# Editing a minibinder against an FCP1 homology domain

The target is an FCP1 homology domain-containing protein from Bacteroidota. Its binding site spans helices, loops and part of a strand, and faces a 65-residue minibinder with two helices.

Target sequence: MLLYLDIDGVMVPANSWRRPEILEDDFPEFSLKAIKSLDRIISNSSADIVLTTSHKHKYTLNEWKDIFKLRNINTNKITRLPENTAHLNRKDELIIWFNSKHINDKFIIIDDDKSLNALPKFLKDRLILTSGSVGLTERLADEAIEKIEKLNHEFAK

Starting binder: NSSSSGNLTPEEREDKEKDAKLYINVLINLIKQLKESSDPAERRFLIDAIISVEEELKKIFKELQ

Structure prediction before any mutation:
């Protein structure tokens, strides 16, 4: 199971009235609701993370593990999309990525980018779209876990 | 241009033409993967993906009419 995970608008909601606290690793705090939600998804699925965030190459993969760990999230394997040197929107970045690989049949995408509403159905069916001002919620985690369970039943055995 | 079929601005038309080219390339690569796949579950997933990309292409071409 692969979890394509954005950070801004997912783990770090965009709240115009309150800036997130910057922690000792110089990265913003995660929303407590998003921490709980992501931990539930990982615990239920043993998912590996594929970072989609615009910050994905600002830190090493080991530094990313430490960022999650400082925020009480124990991660399995972490990988990331290639650097977005062509400045693609998120939809095109993901489509080009999936077109460059043998498609894994077990994945979920968690992101707030509204361009993803235009994904073709085989990708859009894997999408958990957050509100960027709210981020990842327990209800969206329930939806993600349900999608993961359906995928495990469809491609099991 | 509000008088043309589809009612698209030049920028909107260019973006849809870009998407059509991208989806044609995606379709070609999905078909290539299907030809190389022997796993029944993977083949079913690839067939569904091909169908979904074809449906997006049909929508785009209808809008570009």
């Amino acid at each position: 199971m692969l979890l394509y995970l954005d950070i801004d608008g997912v783990m770090v909601p965009a709240n115009s009235w309150r800036r997130p606290e910057i922690l000792e690793d110089d990265f913003p705090e995660f929303s407590l609701k998003a921490i709980k939600s992501l931990d539930r998804i990982i615990s239920n699925s043993s998912a590996d993370i594929v970072l989609t965030t615009s910050h994905k190459h600002k830190y090493t993969l080991n530094e990313w593990k430490d960022i999650f760990k400082l925020r009480n999230i124990n991660t399995n394997k972490i990988t990331r999309l290639p650097e977005n040197t062509a400045h693609l929107n998120r939809k095109d970045e993901l489509i080009i990525w999936f077109n460059s690989k043998h498609i894994n049949d077990k994945f979920i995408i968690i992101d707030d980018d509204k361009s993803l509403n235009a994904l073709p159905k085989f990708l859009k069916d894997r999408l958990i779209l957050t509100s960027g001002s709210v981020g990842l919620t327990e209800r969206l985690a329930d939806e993600a876990i349900e999608k993961i369970e359906k995928l495990n039943h469809e491609f099991a055995k | 241009n509000s008088s043309s079929s589809g009612n698209l601005t030049p920028e909107e038309r260019e973006d849809k033409e870009k998407d059509a080219k991208l989806y044609i390339n995606v379709l070609i690569n999905l078909i290539k993967q299907l030809k190389e796949s022997s796993d029944p579950a993977e083949r079913r997933f690839l067939i569904d993906a091909i169908i979904s990309v074809e449906e997006e292409l049909k929508k785009i071409f209808k809008e570009l009419q």

All structures and outcomes here come from computation, not from laboratory measurement. Each variant edits the binder in the best design so far and is compared with that design.

## p.Val26Lys

Q: What happens when lysine replaces Val26 in the first helix?

A: The modelled interface deteriorates sharply. Val26 rests against target Asn99, whereas the variant has no reliable placement. A long, charged side chain probably fits this close contact poorly.

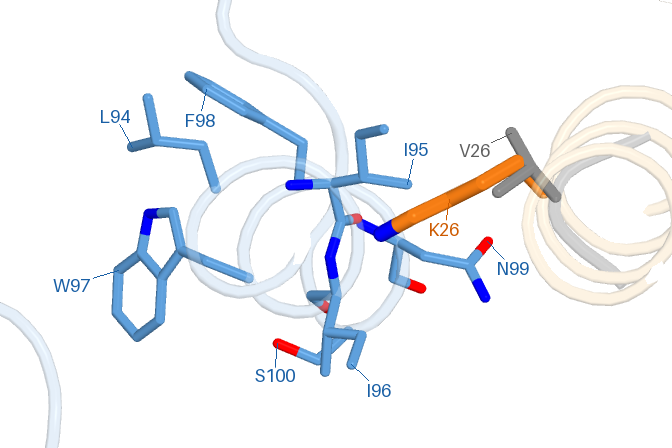
p.Val26Lys overlaid on the earlier pose, with the old side chain gray, the new one orange and target residues, including Asn99, blue. The close-ups each come from a single predicted structure, whose polar contacts are dashed; only those that persist from model to model count as bonds in the text.

## p.Leu22Lys

Q: How does lysine fare one turn earlier, at Leu22?

A: It is predicted to be strongly deleterious. Leu22 covers target Ile95 and Ile96, and with lysine the docking becomes uncertain. Burying a charge against two isoleucines is likely costly.

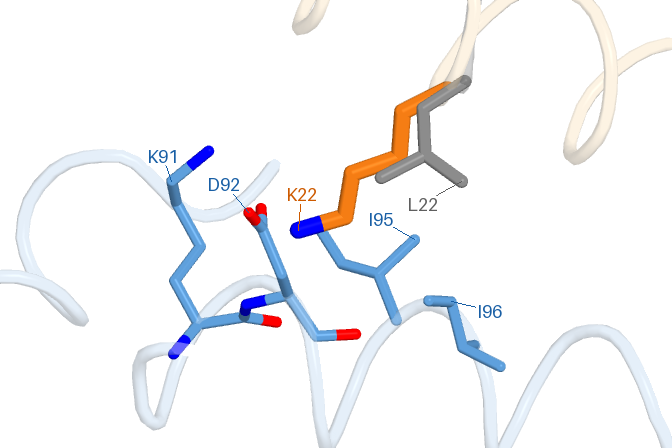
p.Leu22Lys overlaid on the earlier pose, beside target Ile95 and Ile96.

## p.Ala49Asp + p.Ser52Ala

Q: What do aspartate at 49 and alanine at 52 do in the second helix?

A: The variant greatly underperforms in silico. Both original residues touch target Phe122; Ser52 also hydrogen-bonds to its backbone and contacts target Lys121. No dependable arrangement emerges afterwards. The charge beside an aromatic ring, the missing hydroxyl or both could be responsible.

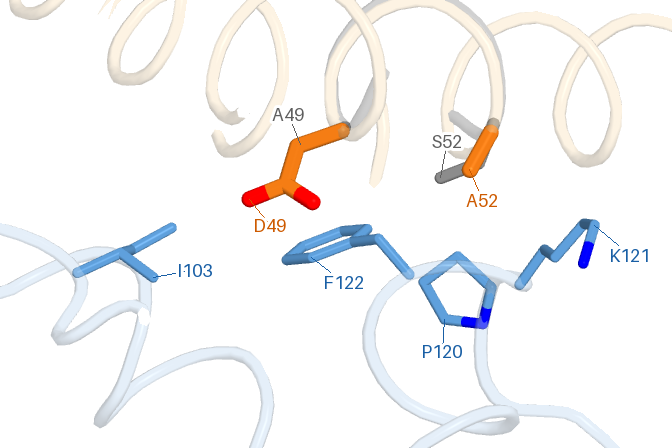
p.Ala49Asp + p.Ser52Ala overlaid on the earlier pose, near target Lys121 and Phe122.

## p.Gln33Thr

Q: What follows from shortening Gln33, in the first helix, to threonine?

A: The modelled interface deteriorates. Gln33 hydrogen-bonds to the target backbone at Lys101 and Ile103 and lies against target His102. Threonine keeps no lasting contact, presumably for lack of reach. Binder Asn29 also trades its packing against target Asn99 for a bond to that residue's backbone.

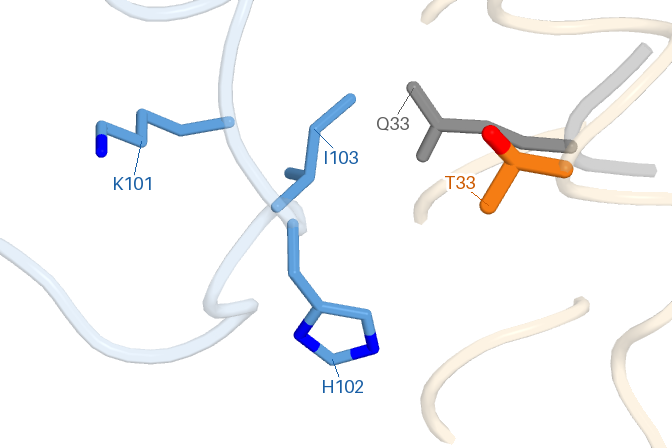
p.Gln33Thr with target Lys101, His102 and Ile103.

## p.Glu56Gln

Q: What is the effect of removing the charge from Glu56 in the second helix?

A: The edit is predicted to be highly deleterious. Glu56 sits against target Pro120, and the glutamine variant cannot be placed with confidence. That contact does not explain why so similar a shape fares so differently.

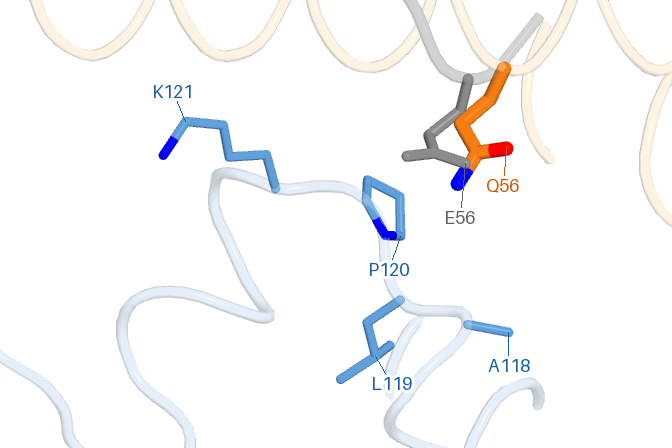
p.Glu56Gln near target Pro120 and Lys121.

## p.Lys18Glu

Q: How does reversing the charge of Lys18, in the first helix, turn out?

A: The variant underperforms in silico by a wide margin. Lys18 forms a salt bridge with target Asp92, despite lying near target Lys91. With glutamate the binder's position is unresolved, plausibly because attraction to Asp92 becomes repulsion.

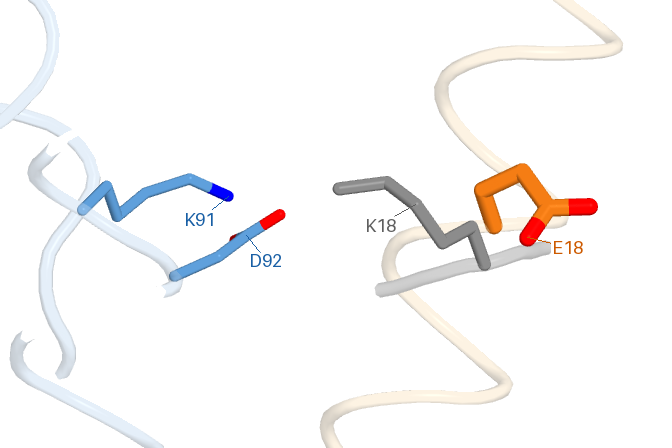
p.Lys18Glu with target Lys91 and Asp92.

## p.Asn29Arg + p.Ser52Glu

Q: What if each helix gains a charge, with arginine at 29 and glutamate at 52?

A: The modelled interface deteriorates severely. Asn29 hydrogen-bonds to target Asn99, and Ser52 to the backbone of target Phe122, but the variant finds no convincing fit. Longer side chains may crowd these sites, though neither edit is tested alone.

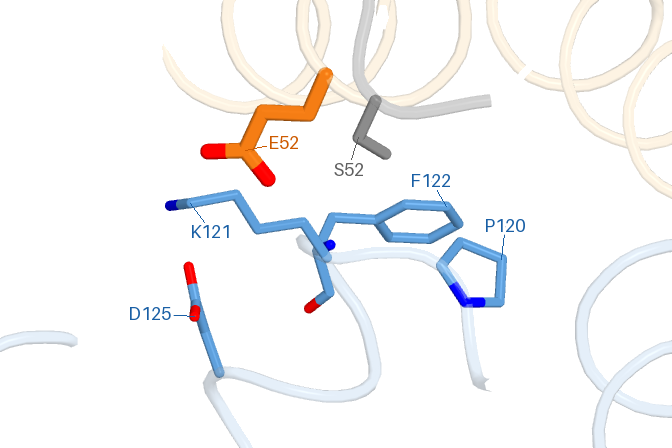
p.Ser52Glu near target Pro120, Lys121 and Phe122.

## p.Lys18Arg

Q: How does arginine compare with lysine at position 18?

A: It is predicted to be deleterious. Although still positive, Arg18 does not keep the salt bridge to target Asp92. Binder Gln33 also loses its bond to the backbone of target Lys101, so either loss may contribute.

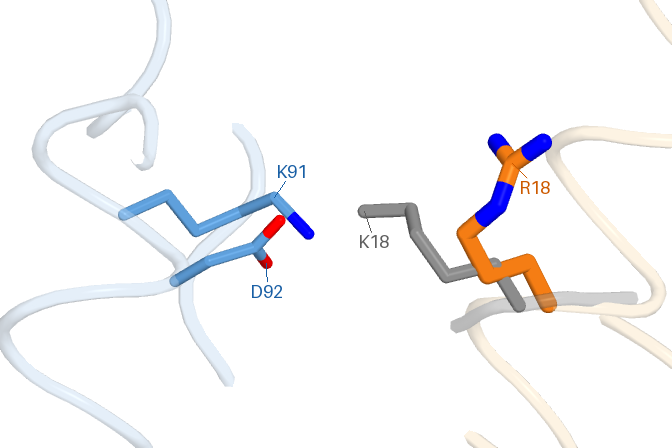
p.Lys18Arg beside target Lys91 and Asp92.

## p.Asn25Arg + p.Glu56Gln

Q: What happens when arginine at 25, in the first helix, accompanies glutamine at 56?

A: This pair heavily underperforms in silico. Asn25 only grazes target Asn99, Glu56 contacts target Pro120, and the variant has no trustworthy docking. Given its earlier result, p.Glu56Gln could account for this, leaving the arginine's effect unknown.

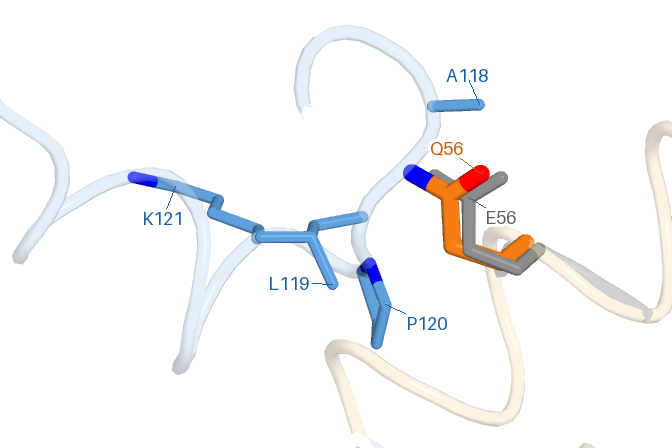
p.Glu56Gln overlaid on the earlier pose, near target Pro120.

## p.Glu42Tyr + p.Phe45Leu

Q: How does the second helix respond to tyrosine at 42 and leucine at 45?

A: The modelled interface deteriorates. Glu42 touches and hydrogen-bonds to target His102, while Phe45 nestles among target Ile103, Asp105, Phe107, Phe122, Arg126 and Phe155. The variant's placement is uncertain. Leucine may underfill this largely hydrophobic pocket, but the pair does not isolate it.

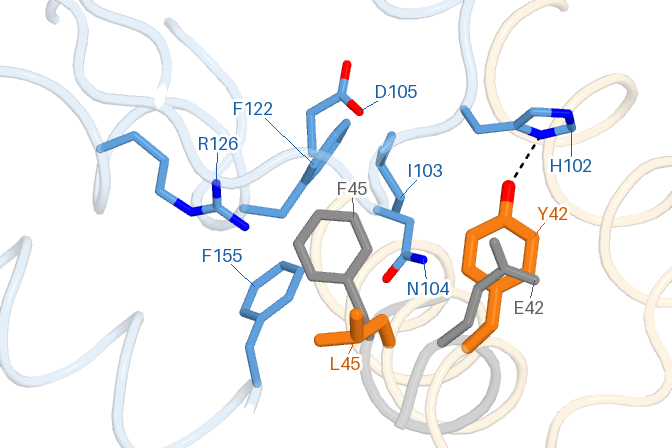
p.Glu42Tyr + p.Phe45Leu with target His102, Ile103, Phe122 and Phe155.

## p.Gln33Arg + p.Glu42Lys

Q: What comes of placing arginine at 33 and lysine at 42?

A: The variant outperforms the starting design in silico, and both edits are carried forward. Arg33 bonds to the target backbone at Phe98 and Asn99, instead of Lys101 and Ile103, and leans on Ile103. Lys42 gives up the bond to target His102 and merely brushes target Ile103 and Asp105. Arginine's reach and hydrogen-bond donors may suit backbone carbonyls, although neither edit can be credited separately.

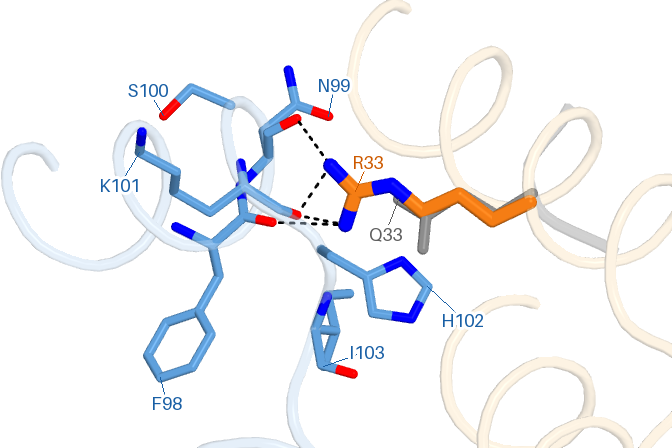
p.Gln33Arg with target Phe98, Asn99 and Ile103.

## p.Leu22Asp + p.Phe45Tyr

Q: What results from aspartate at 22 together with tyrosine at 45?

A: The combination is predicted to be strongly deleterious. Beforehand, Leu22 contacts target Ile95 and Ile96, and Phe45 contacts target Ile103, Phe122 and Phe155. Afterwards, no reliable complex is found. Each edit adds polarity against a hydrophobic surface, so either could be the cause.

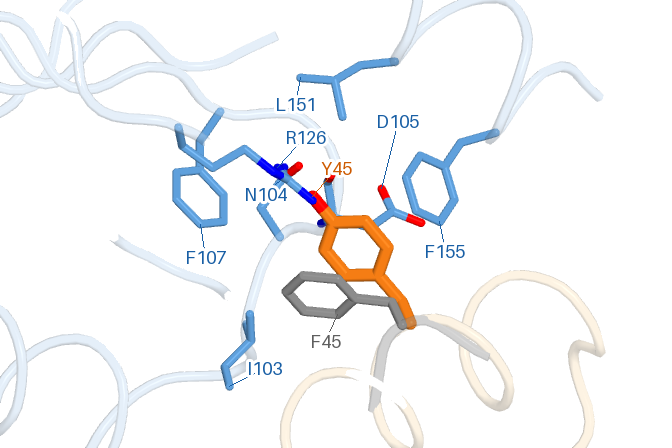
p.Phe45Tyr overlaid on the earlier pose, among target Ile103, Phe107 and Phe155.

## p.Leu22Tyr

Q: How does an aromatic ring fare at position 22?

A: The modelled interface deteriorates greatly. Leucine's packing against target Ile95 and Ile96 gives way to an undetermined arrangement. Taken with the lysine result, this suggests that the patch prefers a compact, nonpolar side chain.

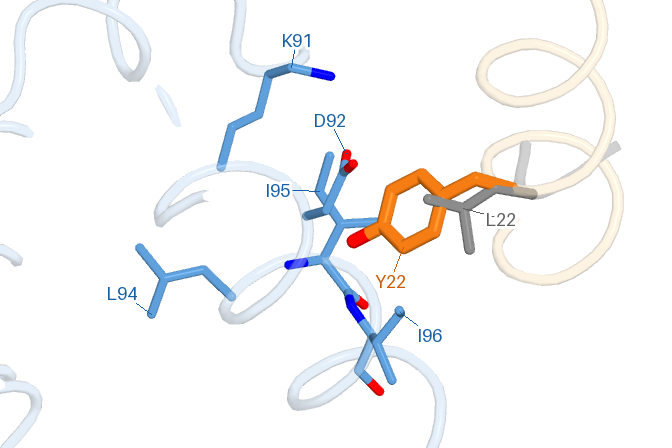
p.Leu22Tyr overlaid on the earlier pose, beside target Ile95 and Ile96.

## p.Lys42Tyr

Q: What does tyrosine do at position 42 as a single edit?

A: The modelled interface improves, making this the best design so far. Where lysine makes only glancing contact, Tyr42 lies against target His102, Ile103 and Asp105 and hydrogen-bonds to the Ile103 backbone. Its ring and hydroxyl appear to outweigh changes elsewhere: binder Arg33 and Val53 stop packing against target Ile103 and Phe122, respectively, and binder Asp48 approaches the like-charged target Glu154. The result also points to Leu45 as the problem in the earlier pair, though that design differs at position 33.

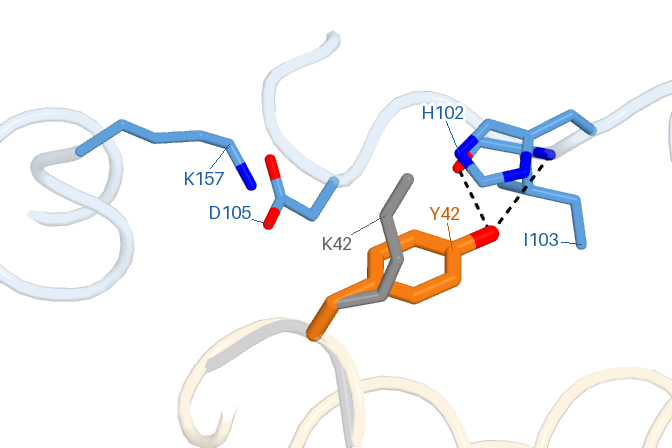
p.Lys42Tyr with target His102, Ile103 and Asp105.

## p.Arg33Phe + p.Glu56Asp

Q: What is the effect of phenylalanine at 33 with aspartate at 56?

A: The variant substantially underperforms in silico, falling far behind the best design so far. Arg33's bonds to the target backbone at Phe98, Asn99 and Lys101 are replaced by ring packing against Lys101. At 56, contact with target Pro120 gives way to a bond to the backbone of target Lys121. Binder Ser52 loses its packing against Lys121, while binder Val53 regains target Phe122. Losing arginine's hydrogen bonds is a plausible cause, but the shorter acid may also matter.

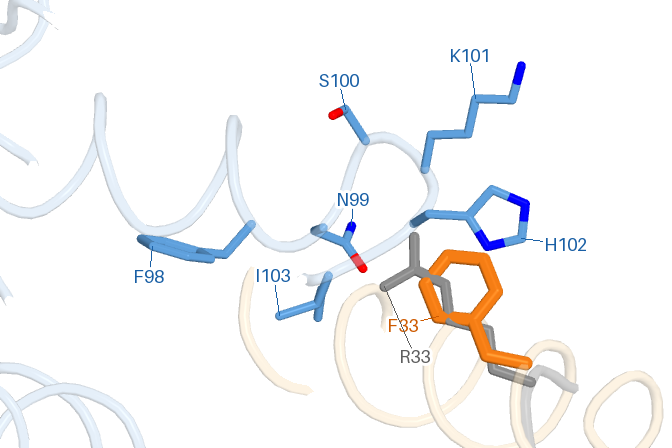
p.Arg33Phe near target Phe98, Asn99 and Lys101.

## p.Pro40Arg

Q: What happens when arginine replaces Pro40 at the start of the second helix?

A: The edit is predicted to be neutral and is not kept. Neither residue makes sustained contact with the target, which probably explains the indifference.

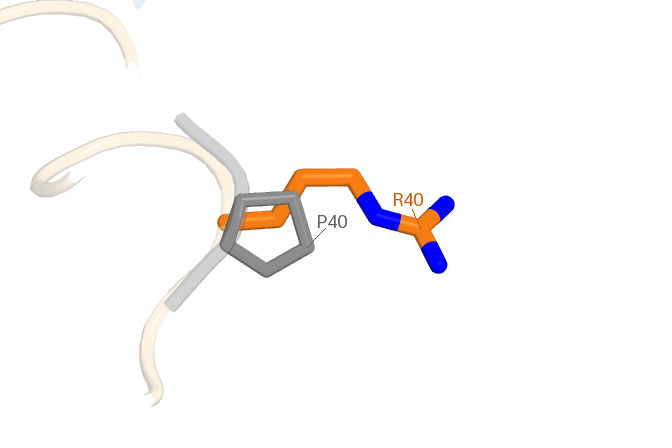
p.Pro40Arg, with no target residue near enough to be drawn.

## p.Lys18Arg + p.Lys32Arg

Q: How do arginines at 18 and 32 in the first helix perform?

A: The modelled interface fares about the same, and neither edit is retained. Position 32 has no stable target contact either way. Arg18 again loses the salt bridge to target Asp92, suggesting that this bridge is dispensable in some settings.

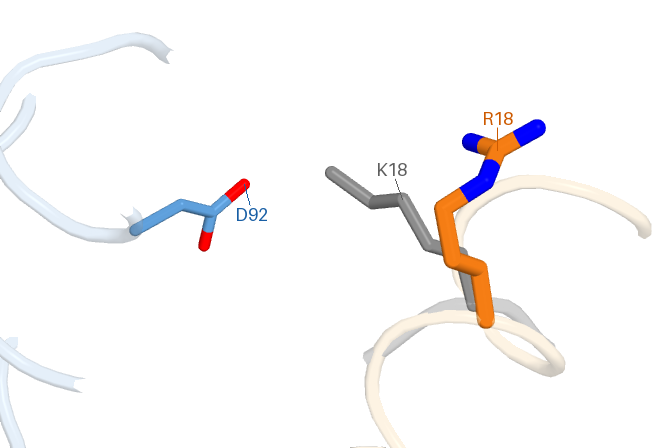
p.Lys18Arg with target Asp92.

## The resulting design

The overall best carries p.Gln33Arg + p.Glu42Tyr. It far outperforms the starting design in silico, and its interface is predicted with confidence.

Final binder: NSSSSGNLTPEEREDKEKDAKLYINVLINLIKRLKESSDPAYRRFLIDAIISVEEELKKIFKELQ

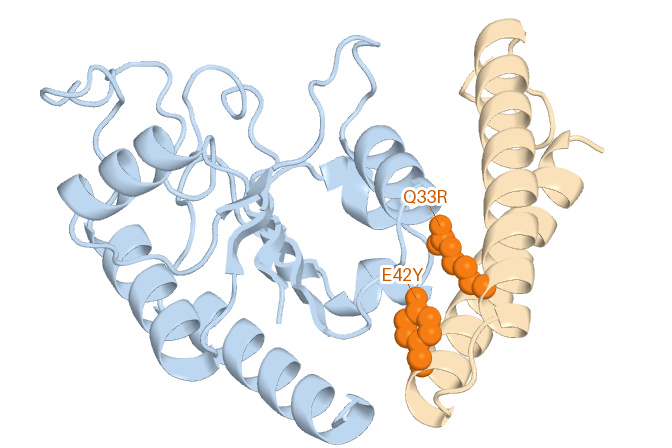
The final complex, with the target pale blue, the binder pale orange and side chains that differ from the start as orange spheres.

## What this target wants from a binder

Along the target's Phe98 to Asp105 stretch, the predictions favor a long hydrogen-bond donor at binder position 33 and a tyrosine at 42 that both packs and bonds to backbone. They also favor compact nonpolar residues at 22, against target Ile95 and Ile96, and at 26, against target Asn99. Glutamate is preferred at 56, for reasons the contacts leave unclear, and lysine is the safest choice at 18.

Paired edits give less direct support for keeping binder Phe45 in its pocket, Ala49 and Ser52 against target Phe122, and Asn29 beside target Asn99.

The predictions argue against lysine at 22 or 26, tyrosine at 22, threonine at 33, glutamine at 56 and a negative charge at 18 facing target Asp92.